Mutating an antibody Fv against UPF0260 protein BSPLISOX_3029

The target was the bacterial UPF0260 protein BSPLISOX_3029: MKDKFWQELSLSEMTRTQWESLCDGCGRCCLHKIEDEDTNEIYFTDVACRYLDEETCQCPHYKTRQSKVPDCLTIYPNWGKKFLWLPTTCAYRLLSENKPLFDWHPLISGDVNSVHLAGISVRGRTYRDDEIPQEEVYKHVINWVE

The starting Fv, with its heavy chain (HC) and light chain (LC) each numbered sequentially, was: VH: QVQLQESGPGLVKPSETLSLTCTVSGGSVSGKKYFWGWIRQPPGKGLEWIGSIFGVGSTIYNPSLKSRVTISVDTSKNQFSLKMNSMTAADTAVYYCAREQPSLSSSSSNIVFFYLAYWGQGTLVTVSS VL: QSALTQPPSVSGAPGQRVAISCTGSSANIGGGVPVHWYQQLPRTAPKLLIYGNNRRPSGVPDRFSGSQSGTSASLVITGLQPEDEADYFCQSEYGSSDYIVFGTGTKVTVL

The predicted pose of the binder on its target:
């Protein structure tokens, strides 16, 4: 199965290679979130995991990321409601909602850089989490990731 | 503050379809952050989750009820609804609507869980000839 | 097979401590899915009491506390008051399917 497998297979039917190819390389899921204590609203920030590569928007320690960042997300095919908390542009979320991939997705465009050119990725838009004190993260709430 | 109010018939004949509506005020049913649920409670008994909906069509149903249940959203009226086919006397209960609220597992975690933060008042549905 | 197990009833005198257990399995509580607690006063809708195992929403007195260990959770009421007489339900989810599951319910009686 090569072409357009994401239209034919459910998430649980995909091979590991197919599953991993769904990632658009945007880096948005590596952004820290905060919860407002008064309203219980959850927001994205522009503070990112210190291990996120600023240029590629990929994790160089992907296979060992849980040992370095215990709370790092692992996305499962049966993740259910948790897909809701991925960015609305994320392929894993889109497919869990039976929505099409965007035209800039590398599987559609054939170009791994199209996510950056479309202005979707976090490239050049983040601070590392080892540069921002935890008590100051609330100052970094953003509105360009949903 | 978000408020939820159930409406619909209090009496349903056996084998007929129950149709209930939950009207949401102080918030939007079409938001991208919340699940909207239906829960029932037979008189003097415990709580049973029926199902939940996100957006206009992403549903999760209790597997014991799935064959008879449909949950839907009407964004123009800011409502979500429950239809339950083939009602029997065992389906007599108070029916509640609720909003599932997300929360982070910790201040440094990206892991989210949901809980039933806001409930409607409930509406008694009796299944009787 | 689906409900979390709670004692049917517990009782205490005013000012005393009562605890309510909620026992699940590795598929829900034991898999790290948080436990939530709801208070249901007579003839009223359930009200959120505790969420995320141990967090109190605004307006819930600090005499209510929750905890989780292994496949079980516990709600503790200290300084028991007459108005605490109600039914208490725990709730979790099956982590693999997101099915919501409630406990069987516990009636608290204030003597």
């Amino acid at each position: 199965m090569k072409d357009k497998f994401w239209q034919e297979l459910s998430l649980s039917e995909m091979t590991r290679t197919q599953w991993e190819s769904l990632c658009d390389g945007c880096g948005r899921c590596c952004l820290h979130k905060i919860e407002d204590e008064d309203t219980n609203e959850i927001y994205f920030t522009d503070v990112a995991c210190r291990y996120l590569d600023e240029e590629t928007c990929q994790c160089p320690h992907y296979k060992t990321r849980q040992s370095k960042v215990p709370d790092c997300l692992t996305i499962y095919p049966n993740w259910g409601k948790k897909f809701l908390w991925l960015p609305t542009t994320c392929a894993y979320r889109l497919l869990s909602e039976n929505k099409p991939l965007f035209d800039w997705h590398p599987l559609i465009s054939g170009d791994v850089n199209s996510v950056h050119l479309a202005g979707i990725s976090v490239r050049g838009r983040t601070y590392r989490d080892d540069e921002i004190p935890q008590e100051e993260v609330y100052k970094h709430v953003i509105n360009w990731v949903e | 503050q978000v408020q939820l109010q159930e409406s619909g018939p209090g009496l349903v004949k056996p084998s007929e379809t129950l149709s209930l509506t939950c009207t949401v005020s102080g918030g939007s049913v079409s938001g991208k952050k919340y699940f909207w649920g239906w829960i029932r409670q037979p008189p003097g008994k415990g709580l049973e989750w029926i199902g939940s909906i996100f957006g206009v069509g992403s549903t999760i149903y209790n597997p014991s009820l799935k064959s008879r249940v449909t949950i839907s959203v009407d964004t123009s009226k800011n409502q979500f609804s429950l239809k339950m086919n083939s009602m029997t006397a065992a389906d007599t209960a108070v029916y509640y609507c609720a909003r599932e609220q997300p929360s982070l597992s910790s201040s440094s975690s990206n892991i989210v869980f949901f809980y039933l933060a806001y409930w409607g008042q409930g509406t008694l549905v009796t299944v009787s000839s | 097979q689906s409900a979390l197990t709670q004692p049917p009833s517990v009782s205490g005198a005013p000012g005393q401590r009562v605890a309510i257990s909620c026992t699940g399995s590795s598929a829900n509580i034991g898999g790290g899915v948080p436990v939530h607690w709801y208070q249901q006063l007579p003839r009223t809708a359930p009200k959120l009491l505790i969420y995320g195992n141990n967090r109190r929403p605004s307006g819930v007195p600090d005499r209510f506390s929750g905890s989780q260990s292994g496949t079980s959770a516990s709600l503790v009421i200290t300084g028991l008051q007459p108005e605490d007489e109600a039914d208490y339900f725990c709730q979790s989810e099956y982590g693999s399917s997101d099915y919501i599951v409630f406990g069987t319910g516990t009636k608290v009686t204030v003597l």

All structures and binding effects here are model predictions, and experiments might show something different.

The first variant carried HC F35Y in CDR-H1, and computed binding stayed about level. Phe35 had rested against target Lys81 and Leu84, and tyrosine did the same. The ring apparently did the work in both cases, since the added hydroxyl found no hydrogen-bond partner on the target. The starting Fv remained the working design.

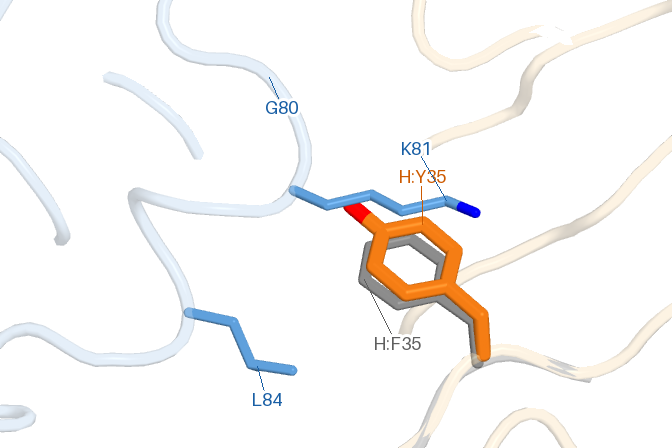
HC F35Y beside target Gly80, Lys81 and Leu84, with the old side chain in gray, the new one in orange and target residues in blue. Dashes in these pictures mark polar contacts in a single prediction; a bond that most other predictions lack is treated as absent in the text.

HC I111L, in CDR-H3, made no real difference to predicted binding. Ile111 had only grazed target Asp71 and Leu73, whereas leucine settled against Leu73. Next door, HC Asn110 lost a hydrogen bond to the backbone of target Lys33, which may have offset the closer hydrophobic fit. The mutation was not kept.

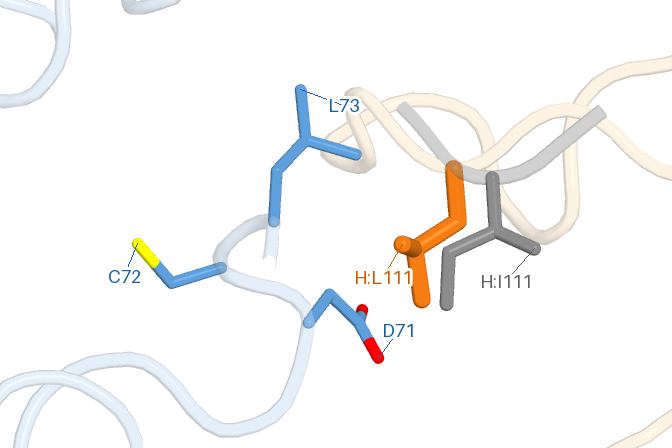
HC I111L with target Asp71, Cys72 and Leu73.

Pairing HC F54Y in CDR-H2 with LC N54S in CDR-L2 left computed binding essentially unchanged. Either aromatic ring at HC position 54 lay against target Leu84, a suitable nonpolar partner, and neither asparagine nor serine at LC position 54 held a steady contact with the target. Both mutations were set aside.

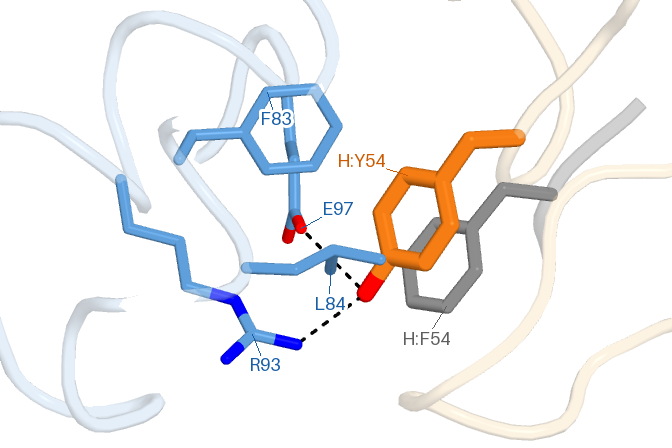
HC F54Y with target Phe83, Leu84, Arg93 and Glu97.

With HC Y115P in CDR-H3 and LC D98Y in CDR-L3, the Fv was a far poorer predicted binder. HC Tyr115 had merely brushed target Asn40, but LC Asp98 had formed a salt bridge with target Lys82 and a hydrogen bond to the backbone of Lys81. The variant could not be placed reliably on the target, so its new contacts were unknown. Removing a carboxylate from beside these lysines was a plausible cause, as was distortion of CDR-H3 by proline. Neither mutation went forward.

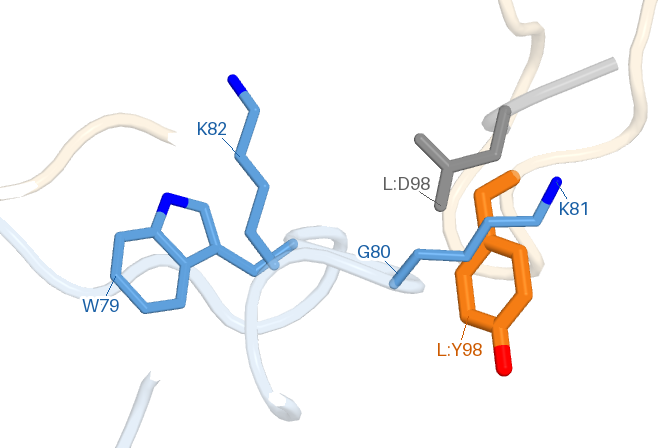
LC D98Y with target Trp79, Gly80, Lys81 and Lys82.

HC F114L, in CDR-H3, gave a predicted gain. Phe114 had touched target Lys81, Leu84 and Trp85, and the smaller leucine kept Lys81 and Trp85. Around it, HC Phe35 reached target Trp85 and HC Ser109 made a backbone-to-backbone hydrogen bond with target Lys33, although LC Glu93 lost its salt bridge to target Lys81. The benefit may therefore have come from the neighbors resettling more than from leucine itself. This variant became the working design.

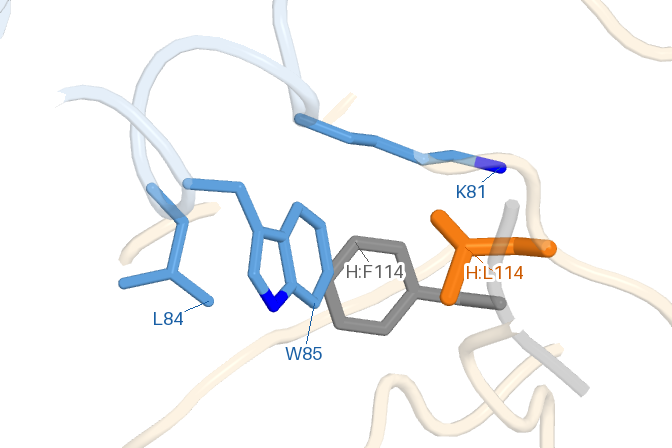
HC F114L with target Lys81, Leu84 and Trp85.

Computed binding went up when HC S58K in CDR-H2 was combined with HC S107R in CDR-H3. Ser58 had made no lasting contact, and lysine just reached target Gly80 and Ser96. Ser107 had been hydrogen-bonded to target Gln134, while arginine skimmed target Lys33, Ile34, Glu35 and Gln134. HC Lys33 also gained a hydrogen bond to the backbone of target Thr39. Longer side chains may have extended the rim of the interface, but such light contacts explained little, and neither mutation could be credited alone. Both joined the working design.

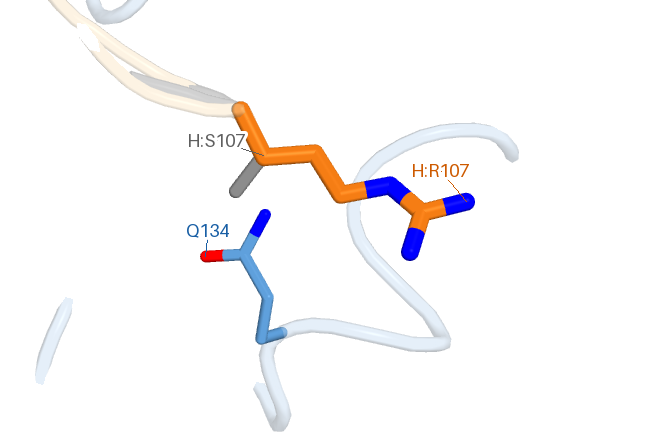
HC S107R with target Gln134.

HC F113P, in CDR-H3, brought a large predicted loss. Phe113 had made only glancing contact with target Lys82, and the proline variant had no dependable binding geometry. Losing so slight a contact seemed insufficient as an explanation. More likely, proline, which restricts the backbone and lacks an amide hydrogen, disturbed the loop that presented HC Val112 and Leu114 to target Trp85. Phenylalanine stayed.

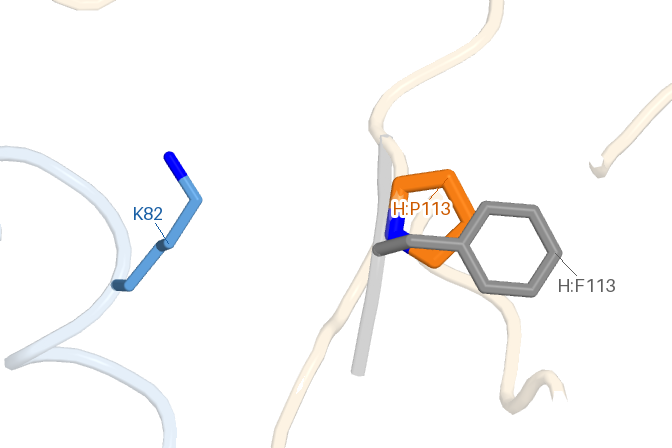
HC F113P with target Lys82.

The next variant combined HC R99Y and HC V112N, both in CDR-H3, and computed binding fell sharply. Arg99 had been in marginal contact with target Asn40, and tyrosine found no steady partner. Val112 had sat against target Ile42 and Trp85. Asparagine stayed by Trp85 and made hydrogen bonds to its backbone and to target Lys33, but left Ile42. HC Glu100, adjacent to position 99, also lost its salt bridge with target Lys81. The new hydrogen bonds probably could not repay the loss of nonpolar packing and an ion pair, though the blame could not be divided between the mutations. Both were dropped.

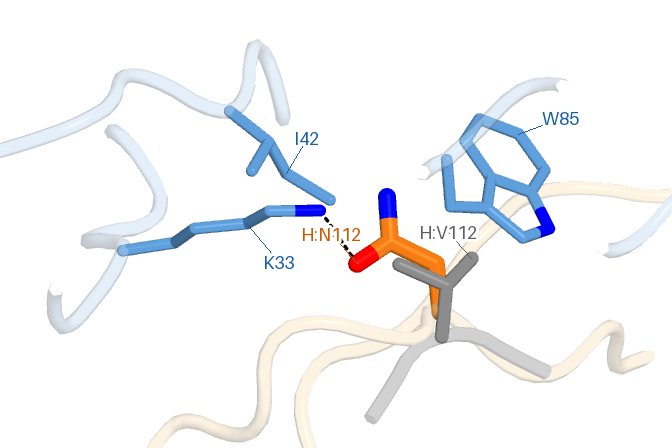
HC V112N with target Lys33, Ile42 and Trp85.

The reversion HC L114F was about as good a predicted binder as the working design. Phenylalanine contacted target Lys81 and Trp85 just as leucine had. Leucine's earlier advantage thus seemed to depend on context, and with HC Lys58 and Arg107 present either hydrophobic side chain served. Leucine was retained.

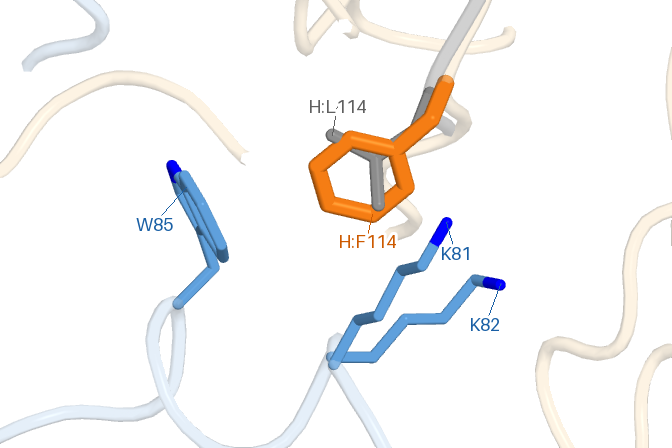
HC L114F with target Lys81, Lys82 and Trp85.

HC F35Y returned alongside LC G95H in CDR-L3, and the result was a large predicted loss. HC Tyr35 kept phenylalanine's contacts with target Lys81 and Trp85, gave up Leu84 and hydrogen-bonded to the backbone of Gly80. LC His95 preserved glycine's backbone hydrogen bond to target Trp79 and added packing and a hydrogen bond with Tyr76. These contacts did not account for the drop. Since F35Y alone had been neutral, strain from replacing a flexible glycine was a reasonable suspicion, but that earlier comparison had used a different background. The working design was unchanged.

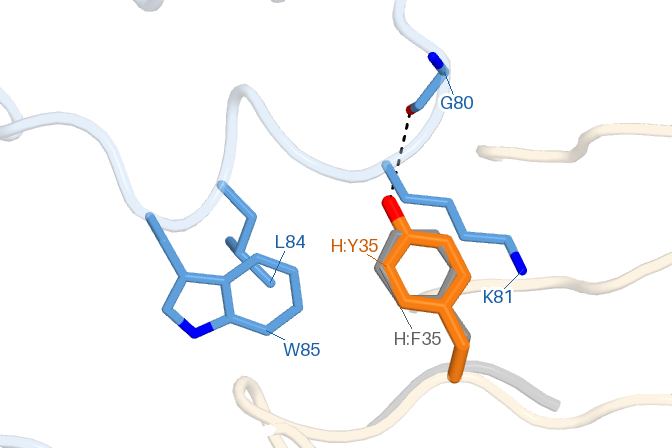
HC F35Y with target Gly80, Lys81, Leu84 and Trp85.

HC S103M with HC L104K, at adjacent CDR-H3 positions, made a much poorer predicted binder. Ser103 had hydrogen-bonded to target Glu35. Leu104 had lain across the target strand residues Lys33, Ile34, Glu35 and Ile42, with its backbone also bonded to Glu35. No trustworthy model of the new complex emerged. Methionine could not replace the serine hydroxyl, and lysine would have brought a charge to a partly hydrophobic surface near target Lys33, so either could have done harm. Both were discarded.

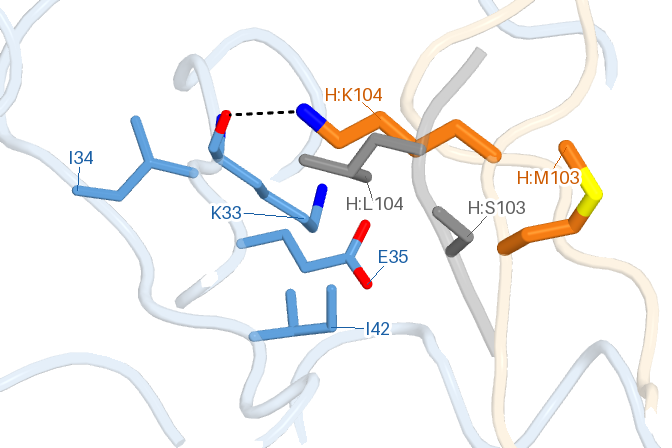
HC L104K and HC S103M with target Lys33, Ile34, Glu35 and Ile42.

HC F35L together with LC R55K in CDR-L2 produced a better predicted binder. Phe35 had touched target Lys81, Leu84 and Trp85, while leucine touched only Lys81. LC Arg55 had formed a salt bridge with target Glu35, and lysine made no stable contact. Both sites thus gave up contacts, and HC Lys32 came close to the like-charged target Arg93. However, HC Phe54 now reached target Lys81 and Trp85. A smaller residue at HC position 35 may have let that ring settle in, although neither mutation was tried alone. Both entered the working design.

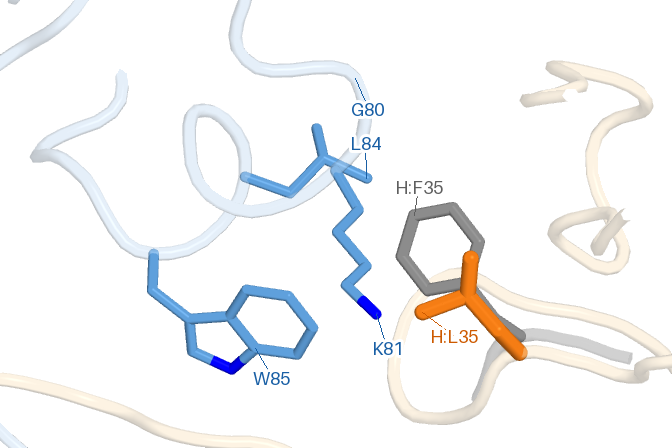
HC F35L with target Gly80, Lys81, Leu84 and Trp85.

Computed binding went down with HC R107G and HC V112I in CDR-H3. Glycine lost arginine's contact with target Gln134, whereas isoleucine kept valine's contacts with target Lys33, Ile42 and Trp85. The Fv shifted on the target, and despite new hydrogen bonds elsewhere, HC Lys33 lost its hold on target Thr39 and Asn40. Either a looser loop or the extra bulk at position 112 could have caused the movement. Neither mutation was adopted.

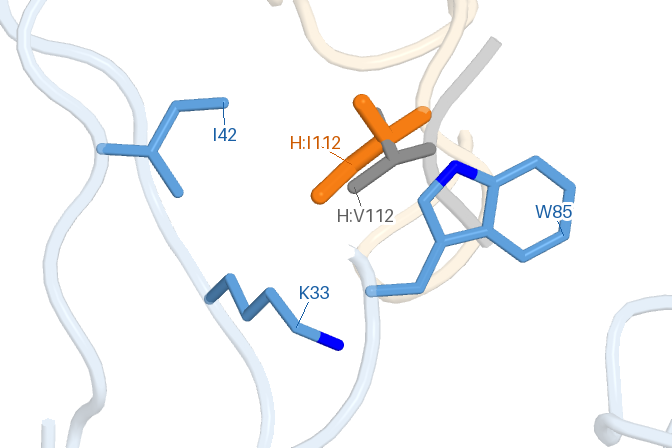
HC V112I with target Lys33, Ile42 and Trp85.

HC Y34L in CDR-H1 with HC S109T in CDR-H3 gave a predicted loss. Tyr34 had leaned on target Asn40 and hydrogen-bonded to it, while leucine made no persistent contact. Ser109 had only brushed target His32, Lys33 and Asp71, and threonine gained hydrogen bonds to His32 and the Lys33 backbone. Meanwhile HC Lys33 lost contacts with target Thr39, Asn40 and Glu41. The weakened CDR-H1 grip probably outweighed what threonine added, though the two were not separated. The pair was not carried forward.

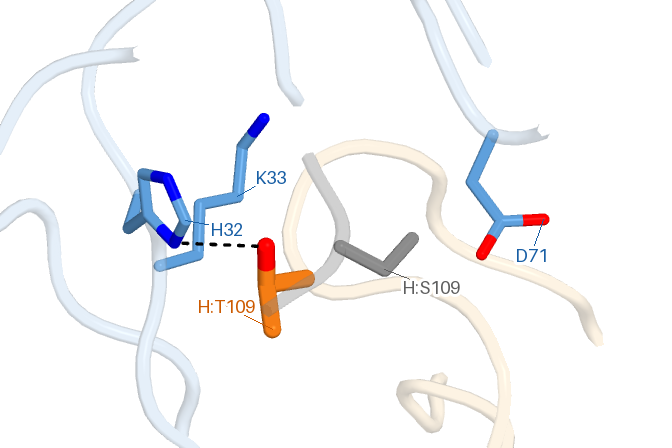
HC S109T with target His32, Lys33 and Asp71.

The best design overall carried HC F35L, S58K, S107R and F114L with LC R55K. It was a far better predicted binder than the starting Fv, and its interface was modelled with confidence.

Its sequence was: VH: QVQLQESGPGLVKPSETLSLTCTVSGGSVSGKKYLWGWIRQPPGKGLEWIGSIFGVGKTIYNPSLKSRVTISVDTSKNQFSLKMNSMTAADTAVYYCAREQPSLSSRSSNIVFLYLAYWGQGTLVTVSS VL: QSALTQPPSVSGAPGQRVAISCTGSSANIGGGVPVHWYQQLPRTAPKLLIYGNNKRPSGVPDRFSGSQSGTSASLVITGLQPEDEADYFCQSEYGSSDYIVFGTGTKVTVL

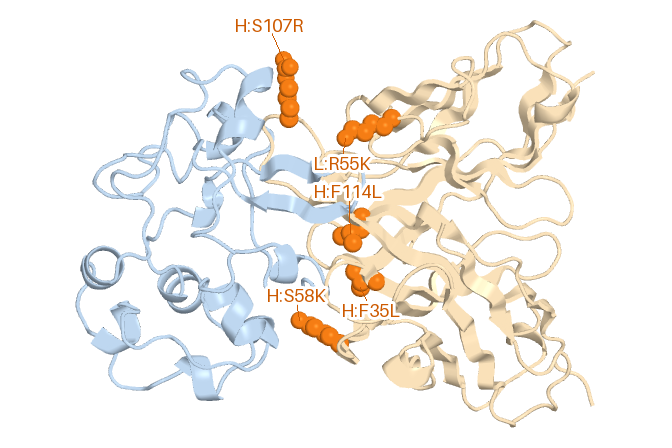
The final complex, with the target in pale blue, the binder in pale orange and side chains that differ from the start as orange spheres.

For this target, the predictions favored nonpolar cover over Ile42, Leu84, Trp85 and the aliphatic part of Lys81. That came from HC Pro102, Leu104 and Val112, an aromatic ring at HC position 54, leucine or phenylalanine at HC position 114, and leucine at HC position 35 in the company of LC Lys55. Target Lys81 and Lys82 were matched by the carboxylates of HC Glu100, LC Glu93 and LC Asp98. Along the target's Glu35 and Thr39 to Glu41, the favored partners were the hydroxyl of HC Ser103, the positive charge of HC Lys33 and the polar ring of HC Tyr34. Long basic side chains at HC positions 58 and 107 helped as a pair at the rim.

The predictions argued against proline at HC position 113 and, less directly because those mutations came in pairs, against proline at HC position 115, polar or charged replacements for HC Leu104 and Val112, bulk at LC Gly95, and removal of LC Asp98 or HC Tyr34. They favored preserving the loop shapes and the match of nonpolar and charged surfaces over simply adding hydrogen bonds.